# Tuning an antibody against ribosome-binding factor A

The starting design was an antibody Fv aimed at ribosome-binding factor A from Thermodesulfatator. Nothing here was measured in a lab: structures and binding effects alike are computational predictions.

Target: MKGHRDRRMADFIQEEISQIIREEISDPAFKEMITISRVEVSPDLKHARVYYQVHGGEEAEALVAQGFKRASSYIRRLIAKRLYTKFVPEIDFIPDKRTEEEARLEELFARIRHE

Starting design: VH: EVQLQQSGPELVKPGASVKMSCKASGYDFADHDMHWVKQKPGQGLEWIGYIQLYFDEIKYNEKFKGKATLTSDKSSSTAYMELSSLTSEDSAVYYCARLARLLYWGQGTLVTVSA VL: DIVMTQSPATLSVTPGDRVSLSCRASQSVRDYLHWYRQKSHESPRLLIKYANTLESGIPSRFSGSGSGSDFTLSINSVEPEDVGVYYCQNKYSSVLTFGSGTKLEIK

Predicted starting complex, target first:
């Protein structure tokens, strides 16, 4: 891995999306039901995958998916304005179906690979 | 620097209508909410509603449906509120406000309804 | 609608006093609660956002605490310029609501 630019951008995007959902999206059910679990940015910094977990059952997952379809362009536009760089990554929102244990292990091995 | 500049005071007769303006500068007006708040003399703050300019959505406090009409002109970065069928109960200061990540209030527009 | 109840209605204090203002919501608003001060003939000014985050430019003598339905704004040493009416505001639902206000006076 070169530099930590993709990791730094991923951390930035994760924090900014969490803030946007909290501060710019008015539906409290959407805010209560979603955690941004991780962001993966491609090495060339042109693509970002934003993984989210939904707290609730299948019905809550459907509502959140519809919410992201409606709000994704808005979130991408606000992210674009907050980015420092000339290039804005394409952003995709992906439901995170991993268990907590699987997510923790994957993060641990990712850190080992970067060392 | 964000500024919300509201139109000047209005002295109007019962039964008439009044339209006031709120001109925004220093941020991307077309991407965010604009809220309106009523404050009668010596009293507290009462939320009227908002217009969400990215989604072109308007939401009213039920109390003000039929009384207040919210519109905007994105090309001039100006929000408008029209109050209809004025009575003495409508005499108040009316604020426009951005109530999201950054919180800004206009200086208020005084409306006095007098026979 | 979420009703925001503030107490006391009026608080008369001496400069240097530590004061606390209460705000209660009729249902949980989590930490989606803002505090404003409004001085006479001025628009409201944000003091605290999200229950406990001090707004830039606001003196550190102001602090906020609480979550869910019970919130407190504290001023650890009141100064004469702190006179005004303090409002809490629900930002949890799309229908925003304000408390009735606490008037802070200097004796």

Numbering runs sequentially along each chain. Antibody residues carry a VH or VL label, and unlabelled residues belong to the target.

The Fv sat across a charged, largely helical surface. VH Asp28 and VH Asp31 faced basic Arg77 and Lys81, while VH Tyr54 and VH Phe55 lay against Tyr74. VH Arg98 and VH Arg101 reached an acidic patch of Glu16, Glu23 and Glu24. VL Asp31, VL Tyr32 and VL Tyr50 gathered around Arg22, and VL Tyr92 met Pro28 and Glu32.

Each mutant was built on the best design so far, called the reference, and compared with it.

## 1. CDR-H2, H3 and L2

The mutant with VH Gln52→Ile, VH Arg101→His and VL Tyr50→Asn lost heavily on predicted affinity. The original residues had supplied a hydrogen bond to Tyr74, salt bridges to Glu16 and Glu23, and a ring against Arg22 and Glu23. The mutant could not be placed reliably, but a shorter, mostly neutral histidine would struggle to keep those salt bridges.

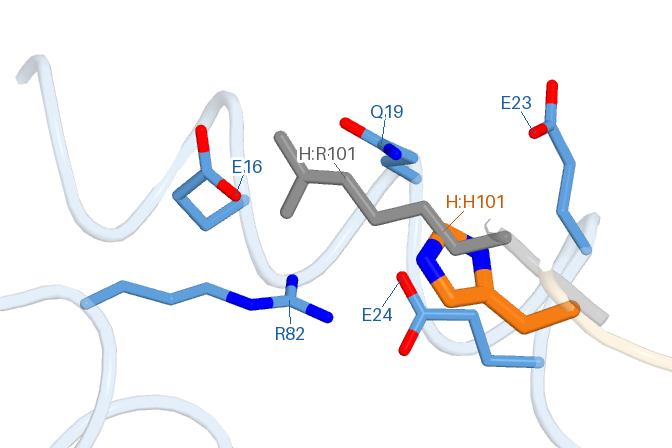
VH Arg101→His near Glu16, Glu23 and Glu24, with the old side chain gray, the new one orange and target residues blue. Here and below, any dashes link polar atoms that lie close in one sampled model; only those that persist from model to model count as bonds in the text.

## 2. CDR-L1 and L2

With VL Tyr32→Asn and VL Tyr50→Arg, predicted affinity was essentially unaltered. VL Tyr32 had rested against Arg22 and Lys31, whereas asparagine only grazed Arg22. The new arginine bridged to Glu23 but sat near like-charged Arg22. Elsewhere, hydrogen bonds to Ser26 appeared and contacts with Arg70 vanished. Gains and losses may have cancelled, and the reference stayed.

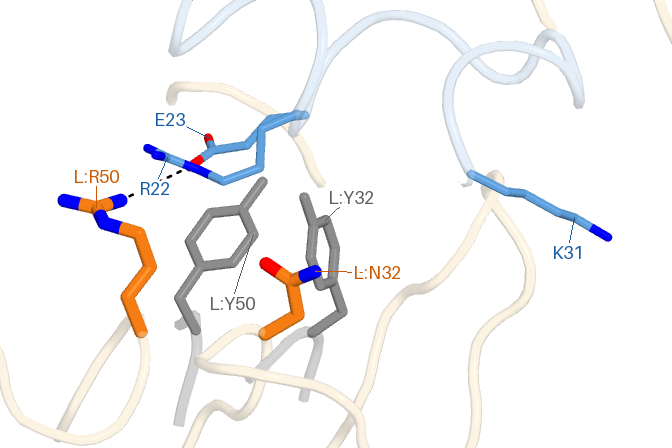
VL Tyr50→Arg and VL Tyr32→Asn beside Arg22, Glu23 and Lys31.

## 3. CDR-H1 and H2

After VH Asp28→Tyr and VH Tyr54→Thr, engagement with the target was predicted to fade sharply. No trustworthy pose emerged. Tyrosine lacks the charge that had paired with Lys81, and threonine is probably too small to replace a ring lying across Tyr74 and Arg77.

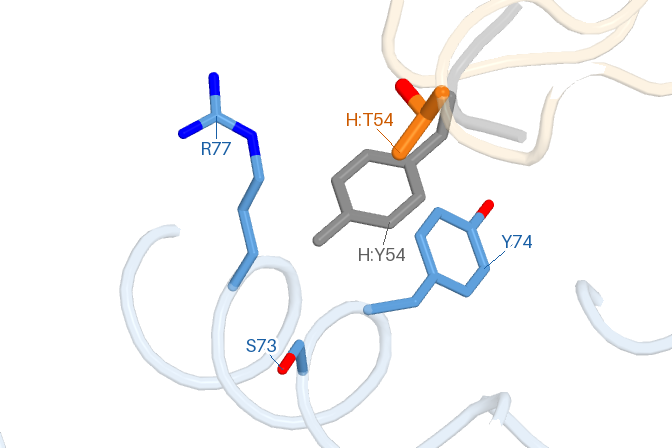
VH Tyr54→Thr, overlaid on the earlier pose, with Ser73, Tyr74 and Arg77.

## 4. CDR-H2 and H3

VH Tyr54→Phe with VH Ala100→Gly moved modelled binding upward. Phenylalanine kept the contacts with Tyr74 and Arg77 and added Ser73, suggesting that the hydroxyl was dispensable. Glycine, like alanine, only brushed Glu23 and Glu24, though it may have let CDR-H3 settle differently. Neither can take sole credit, and both entered the new reference.

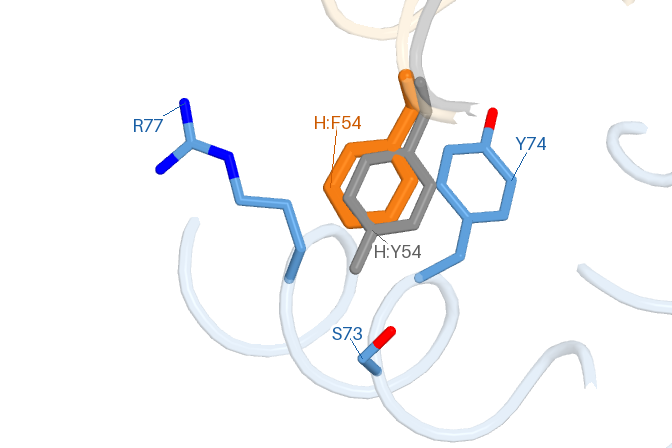
VH Tyr54→Phe against Ser73, Tyr74 and Arg77.

## 5. CDR-H2 and H3

Following VH Phe55→Thr and VH Arg101→Thr, predicted affinity decreased steeply. VH Phe55 had leaned on Tyr74, and VH Arg101 had lain along Glu23 and Glu24, hydrogen bonding through its backbone. The mutant's position was uncertain, but threonines would offer much less surface and no positive charge for the acidic patch.

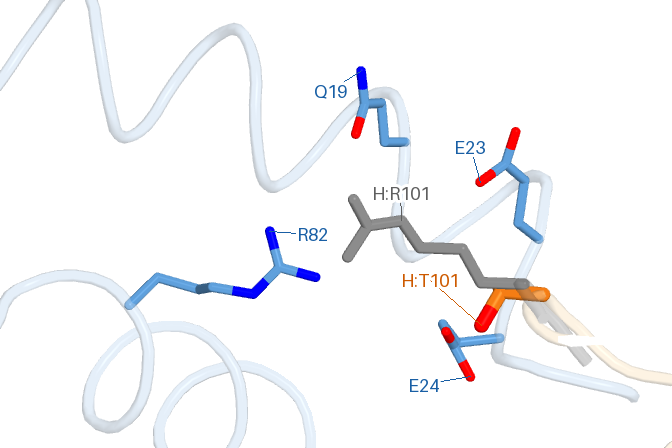
VH Arg101→Thr, overlaid on the earlier pose, with Gln19, Glu23, Glu24 and Arg82.

## 6. CDR-H2, H3 and L2

Combining VH Phe54→Met, VH Arg98→Lys and VL Tyr50→Ser lost badly on predicted affinity, with no dependable pose. Lysine kept the charge that had paired with Glu24, though not arginine's geometry. The other substitutions removed flat rings from beside Tyr74 and Arg22, plausibly a larger cost.

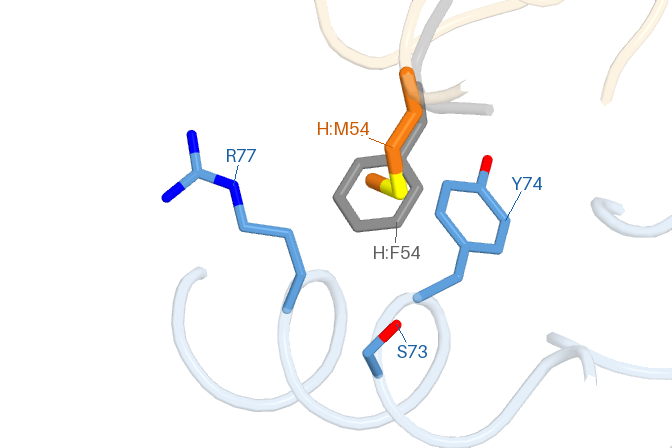
VH Phe54→Met, overlaid on the earlier pose, with Ser73, Tyr74 and Arg77.

## 7. CDR-H1 and L1

With VH His32→Trp, VH Asp33→Thr and VL Arg30→Glu, predicted affinity was severely compromised. Tryptophan pressed against Glu24 and Leu78, which histidine had only skimmed, and VH position 33 still had no lasting contact. VL Arg30 had hydrogen bonded to the Lys31 backbone and rested on Met33. Glutamate did neither and merely grazed Glu32, while VL Tyr92 lost Lys31. Those losses may have outweighed the larger ring's contacts.

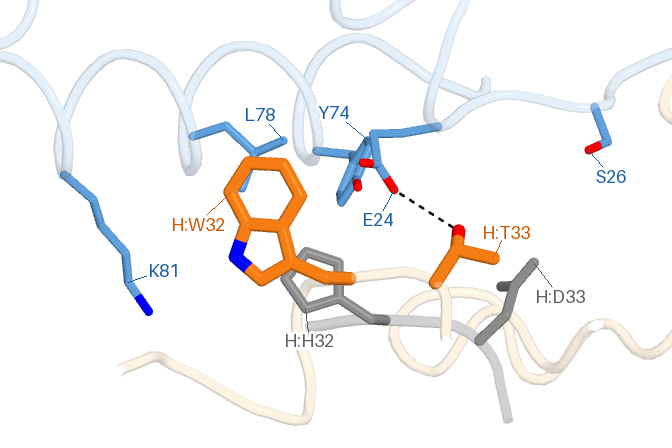
VH His32→Trp and VH Asp33→Thr near Glu24, Ser26, Tyr74 and Leu78.

## 8. CDR-H1, H2 and L1

For VH Asp33→Phe, VH Phe54→Ile and VL Arg30→Lys, predicted engagement weakened greatly, and the pose was unresolved. Bulk arrived at a position with no stable contact, a branched side chain replaced the ring on Tyr74 and Arg77, and lysine may not have reproduced arginine's bond to the Lys31 backbone. Any could have contributed.

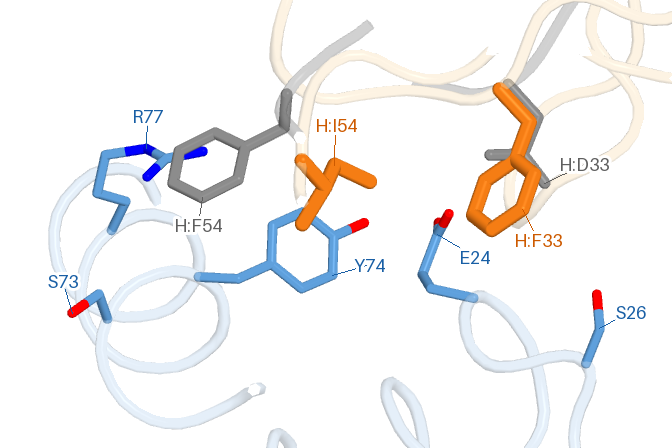
VH Phe54→Ile and VH Asp33→Phe near Glu24, Ser26, Tyr74 and Arg77.

## 9. CDR-H2 and H3

VH Phe55→Asp with VH Arg98→Tyr sent modelled binding far downward. Aspartate gave up the Tyr74 contact and only just reached Arg70. Tyrosine turned the salt bridge with Glu24 into a hydrogen bond. New contacts elsewhere, with Leu78 and the Glu23 backbone, apparently could not repay the loss of a ring and a charge pair.

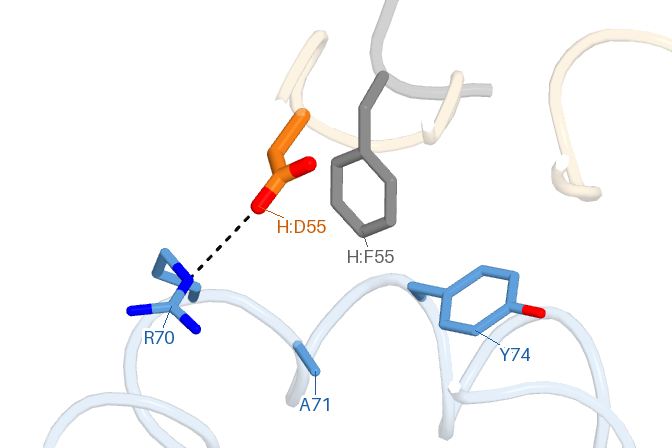
VH Phe55→Asp beside Arg70, Ala71 and Tyr74.

## 10. CDR-L3

After VL Lys91→Glu and VL Tyr92→Glu, predicted affinity decreased. VL position 91 went from a glancing contact to a salt bridge and backbone hydrogen bond with Lys31. However, VL position 92 stopped packing against that lysine, and VH Arg98 lost its bridge to Glu24. An attractive new charge pair did not guarantee a better interface.

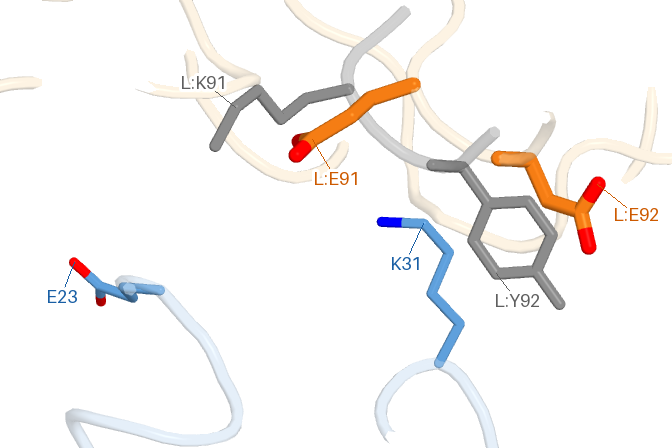
VL Lys91→Glu and VL Tyr92→Glu with Glu23 and Lys31.

## 11. CDR-H1, H2 and L3

The mutant carrying VH Asp31→Ala, VH Phe55→Trp and VL Tyr92→Ile lost by a wide margin on predicted affinity and had no convincing pose. Alanine could not retain the salt bridges to Arg77 and Lys81. Tryptophan may also have crowded Tyr74, and isoleucine may have fitted Lys31 less well than tyrosine.

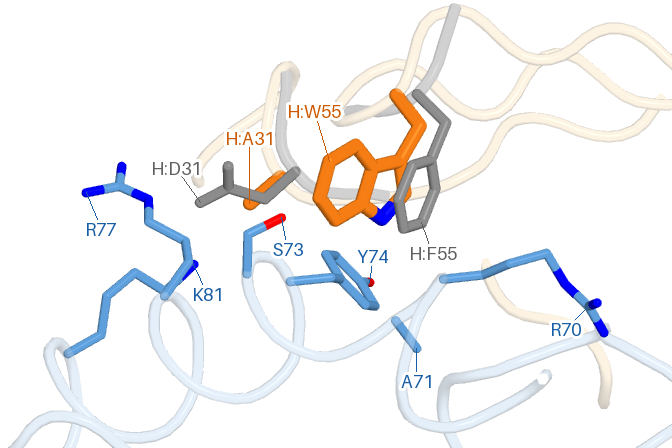
VH Asp31→Ala and VH Phe55→Trp, overlaid on the earlier pose, near Tyr74, Arg77 and Lys81.

## 12. CDR-H1, H2 and L2

With VH Asp28→Glu, VH Phe54→Asn and VL Tyr50→Glu, predicted affinity was deeply compromised. The binding mode was unclear. VH position 28 kept the charge that had paired with Lys81, but the rings against Tyr74 and Arg22 were gone. The new VL glutamate might attract Arg22, yet it would also face acidic Glu23.

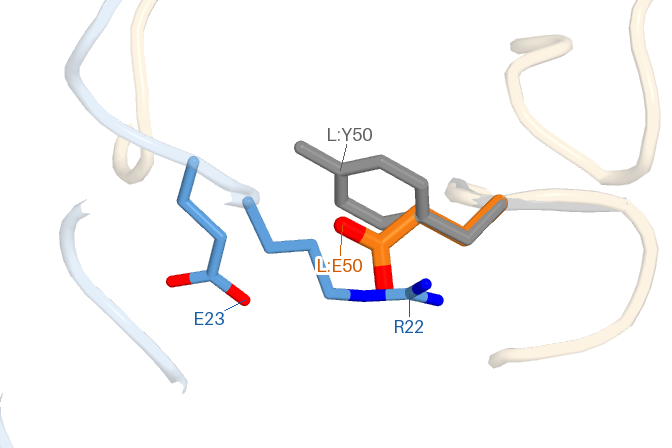
VL Tyr50→Glu, overlaid on the earlier pose, with Arg22 and Glu23.

## 13. CDR-H2

VH Tyr50→Met and VH Glu57→Thr strengthened predicted engagement. Methionine touched Ser26 more lightly than tyrosine had, and VH position 57 had no persistent contact before or after. The gain may have been indirect: VH Gln52 found a hydrogen bond to Ser26, VH Asp28 settled against Lys81, and VH Arg101 took over the Glu24 salt bridge from VH Arg98. This mutant became the reference.

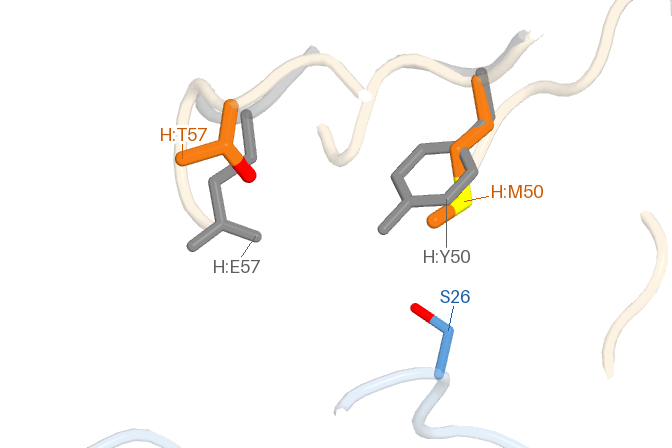
VH Tyr50→Met and VH Glu57→Thr near Ser26.

## 14. CDR-H2 and H3

VH Met50→Tyr with VH Leu102→Gly moved modelled binding downward. Tyrosine restored closer contact with Ser26, but VH Gln52 lost its bond there and VH Phe54 left Ser73, while salt bridges formed to Arg77 and Glu23. Neither residue at VH position 102 held onto the target, so any cost from glycine was probably indirect, perhaps through a looser loop.

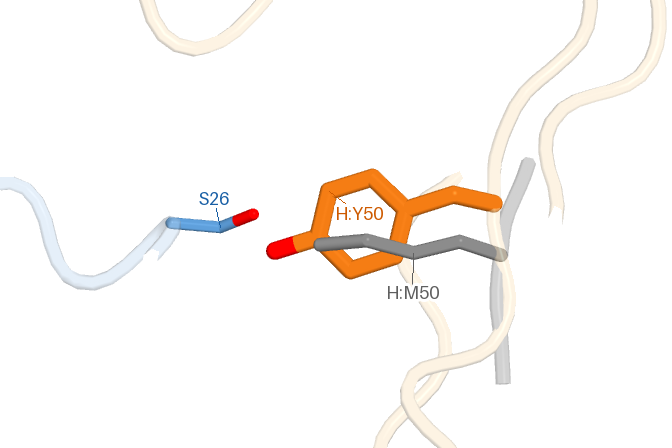
VH Met50→Tyr next to Ser26.

## 15. CDR-H1 and L3

Following VH His32→Val and VL Tyr92→His, predicted affinity decreased drastically, leaving no reliable pose. VH His32 had made only light contacts with Glu24, Tyr74, Leu78 and Lys81, while VL Tyr92 had rested on Lys31. A smaller, more polar ring might suit that lysine poorly, but these contacts do not explain so large a drop.

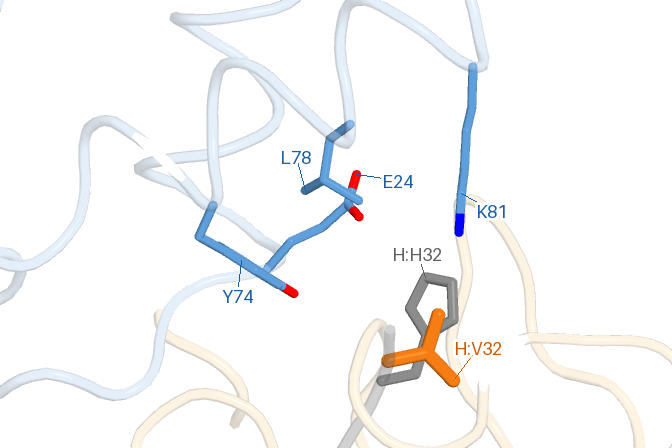
VH His32→Val among Glu24, Tyr74, Leu78 and Lys81.

## 16. CDR-H1, H2 and L3

The mutant with VH Asp33→Ala, VH Gln52→Phe and VL Ser94→Asp won on predicted affinity. Phenylalanine traded a hydrogen bond to Ser26 for packing against Tyr74, joining the rings already there. Alanine gave up a faint Ser26 contact and removed a negative charge near the acidic patch, while the new VL aspartate brushed Ser26.

Nearby, VH His32 bonded to Glu24, VH Phe55 reached Ala71 and VH Asp28 bridged to Arg77, although VH Arg101 lost its Glu24 salt bridge. The fuller aromatic cluster is a plausible explanation, though it was not tested alone. All three substitutions were carried forward.

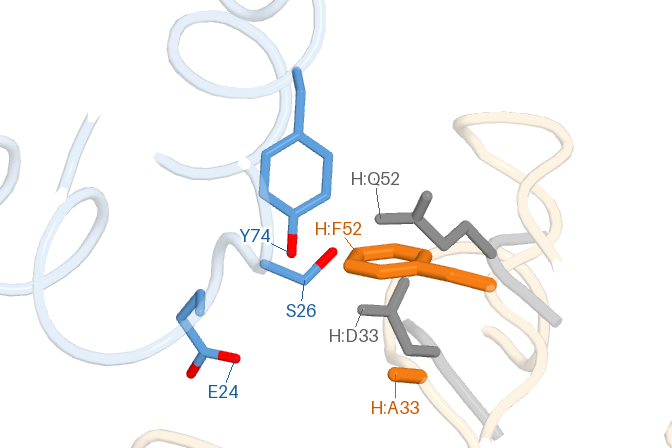
VH Gln52→Phe and VH Asp33→Ala with Glu24, Ser26 and Tyr74.

## 17. CDR-L2 and L3

With VL Thr53→Lys and VL Lys91→Arg, predicted affinity was about unchanged. VL position 53 stayed out of regular contact, and arginine, like the lysine it replaced, only skimmed Lys31. VH Arg101 lost its Gln19 packing and Glu23 salt bridge without evident cost. The reference stood.

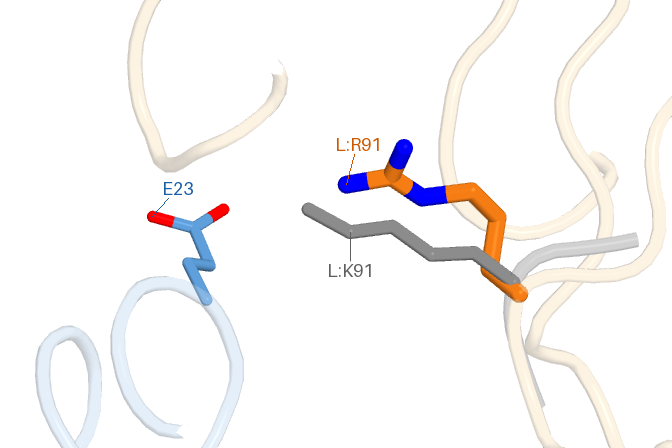
VL Lys91→Arg near Glu23.

## 18. CDR-H2 and L3

After VH Met50→Tyr and VL Tyr92→Leu, predicted engagement remained steady. Tyrosine again sat closer to Ser26, and leucine kept the packing against Lys31, suggesting that a ring was not essential there. The tie also hinted that the glycine had contributed to mutant 14's decline, although the backgrounds differed. Neither substitution was kept.

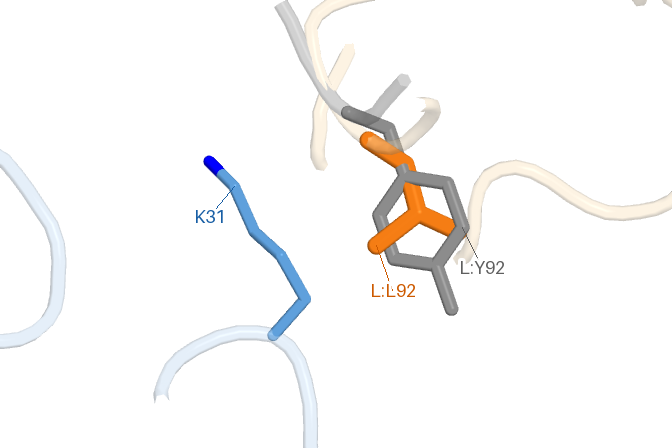
VL Tyr92→Leu against Lys31.

## The final design

Mutant 16 was the best overall, with a confidently modelled interface and far better predicted binding than the start. It carried VH Asp33→Ala, VH Tyr50→Met, VH Gln52→Phe, VH Tyr54→Phe, VH Glu57→Thr, VH Ala100→Gly and VL Ser94→Asp.

Final design: VH: EVQLQQSGPELVKPGASVKMSCKASGYDFADHAMHWVKQKPGQGLEWIGMIFLFFDTIKYNEKFKGKATLTSDKSSSTAYMELSSLTSEDSAVYYCARLGRLLYWGQGTLVTVSA VL: DIVMTQSPATLSVTPGDRVSLSCRASQSVRDYLHWYRQKSHESPRLLIKYANTLESGIPSRFSGSGSGSDFTLSINSVEPEDVGVYYCQNKYSDVLTFGSGTKLEIK

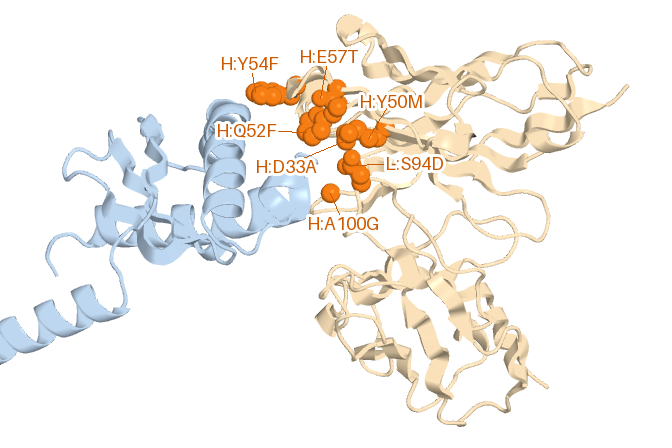
The final complex, with the target pale blue, the binder pale orange and side chains that differ from the start as orange spheres.

## What this target wants

Because substitutions always came in groups, these preferences are inferences. The predictions favor an aromatic cluster around Tyr74, with phenylalanines at VH positions 52, 54 and 55. They also favor matched charges: VH Asp28 and VH Asp31 facing Arg77 and Lys81, VH Arg101 in the acidic patch, and VL Asp31 opposite Arg22. VH His32 supplied a hydrogen bond to Glu24, and a small side chain suited VH position 33.

On VL, the predictions favor keeping Arg30 against the target's Lys31 backbone and Met33, and a side chain at position 92 that can lie along Lys31, such as tyrosine or leucine. VL Tyr32 and VL Tyr50 covered Arg22, though an asparagine and arginine pair did about as well.

The changes to avoid are those that accompanied predicted losses: non-aromatic residues at VH position 54, small or acidic ones at VL position 50, paired glutamates at VL positions 91 and 92, and replacements for VH Asp28, VH Asp31, VH His32, VH Phe55, VH Arg98, VH Arg101 or VL Arg30.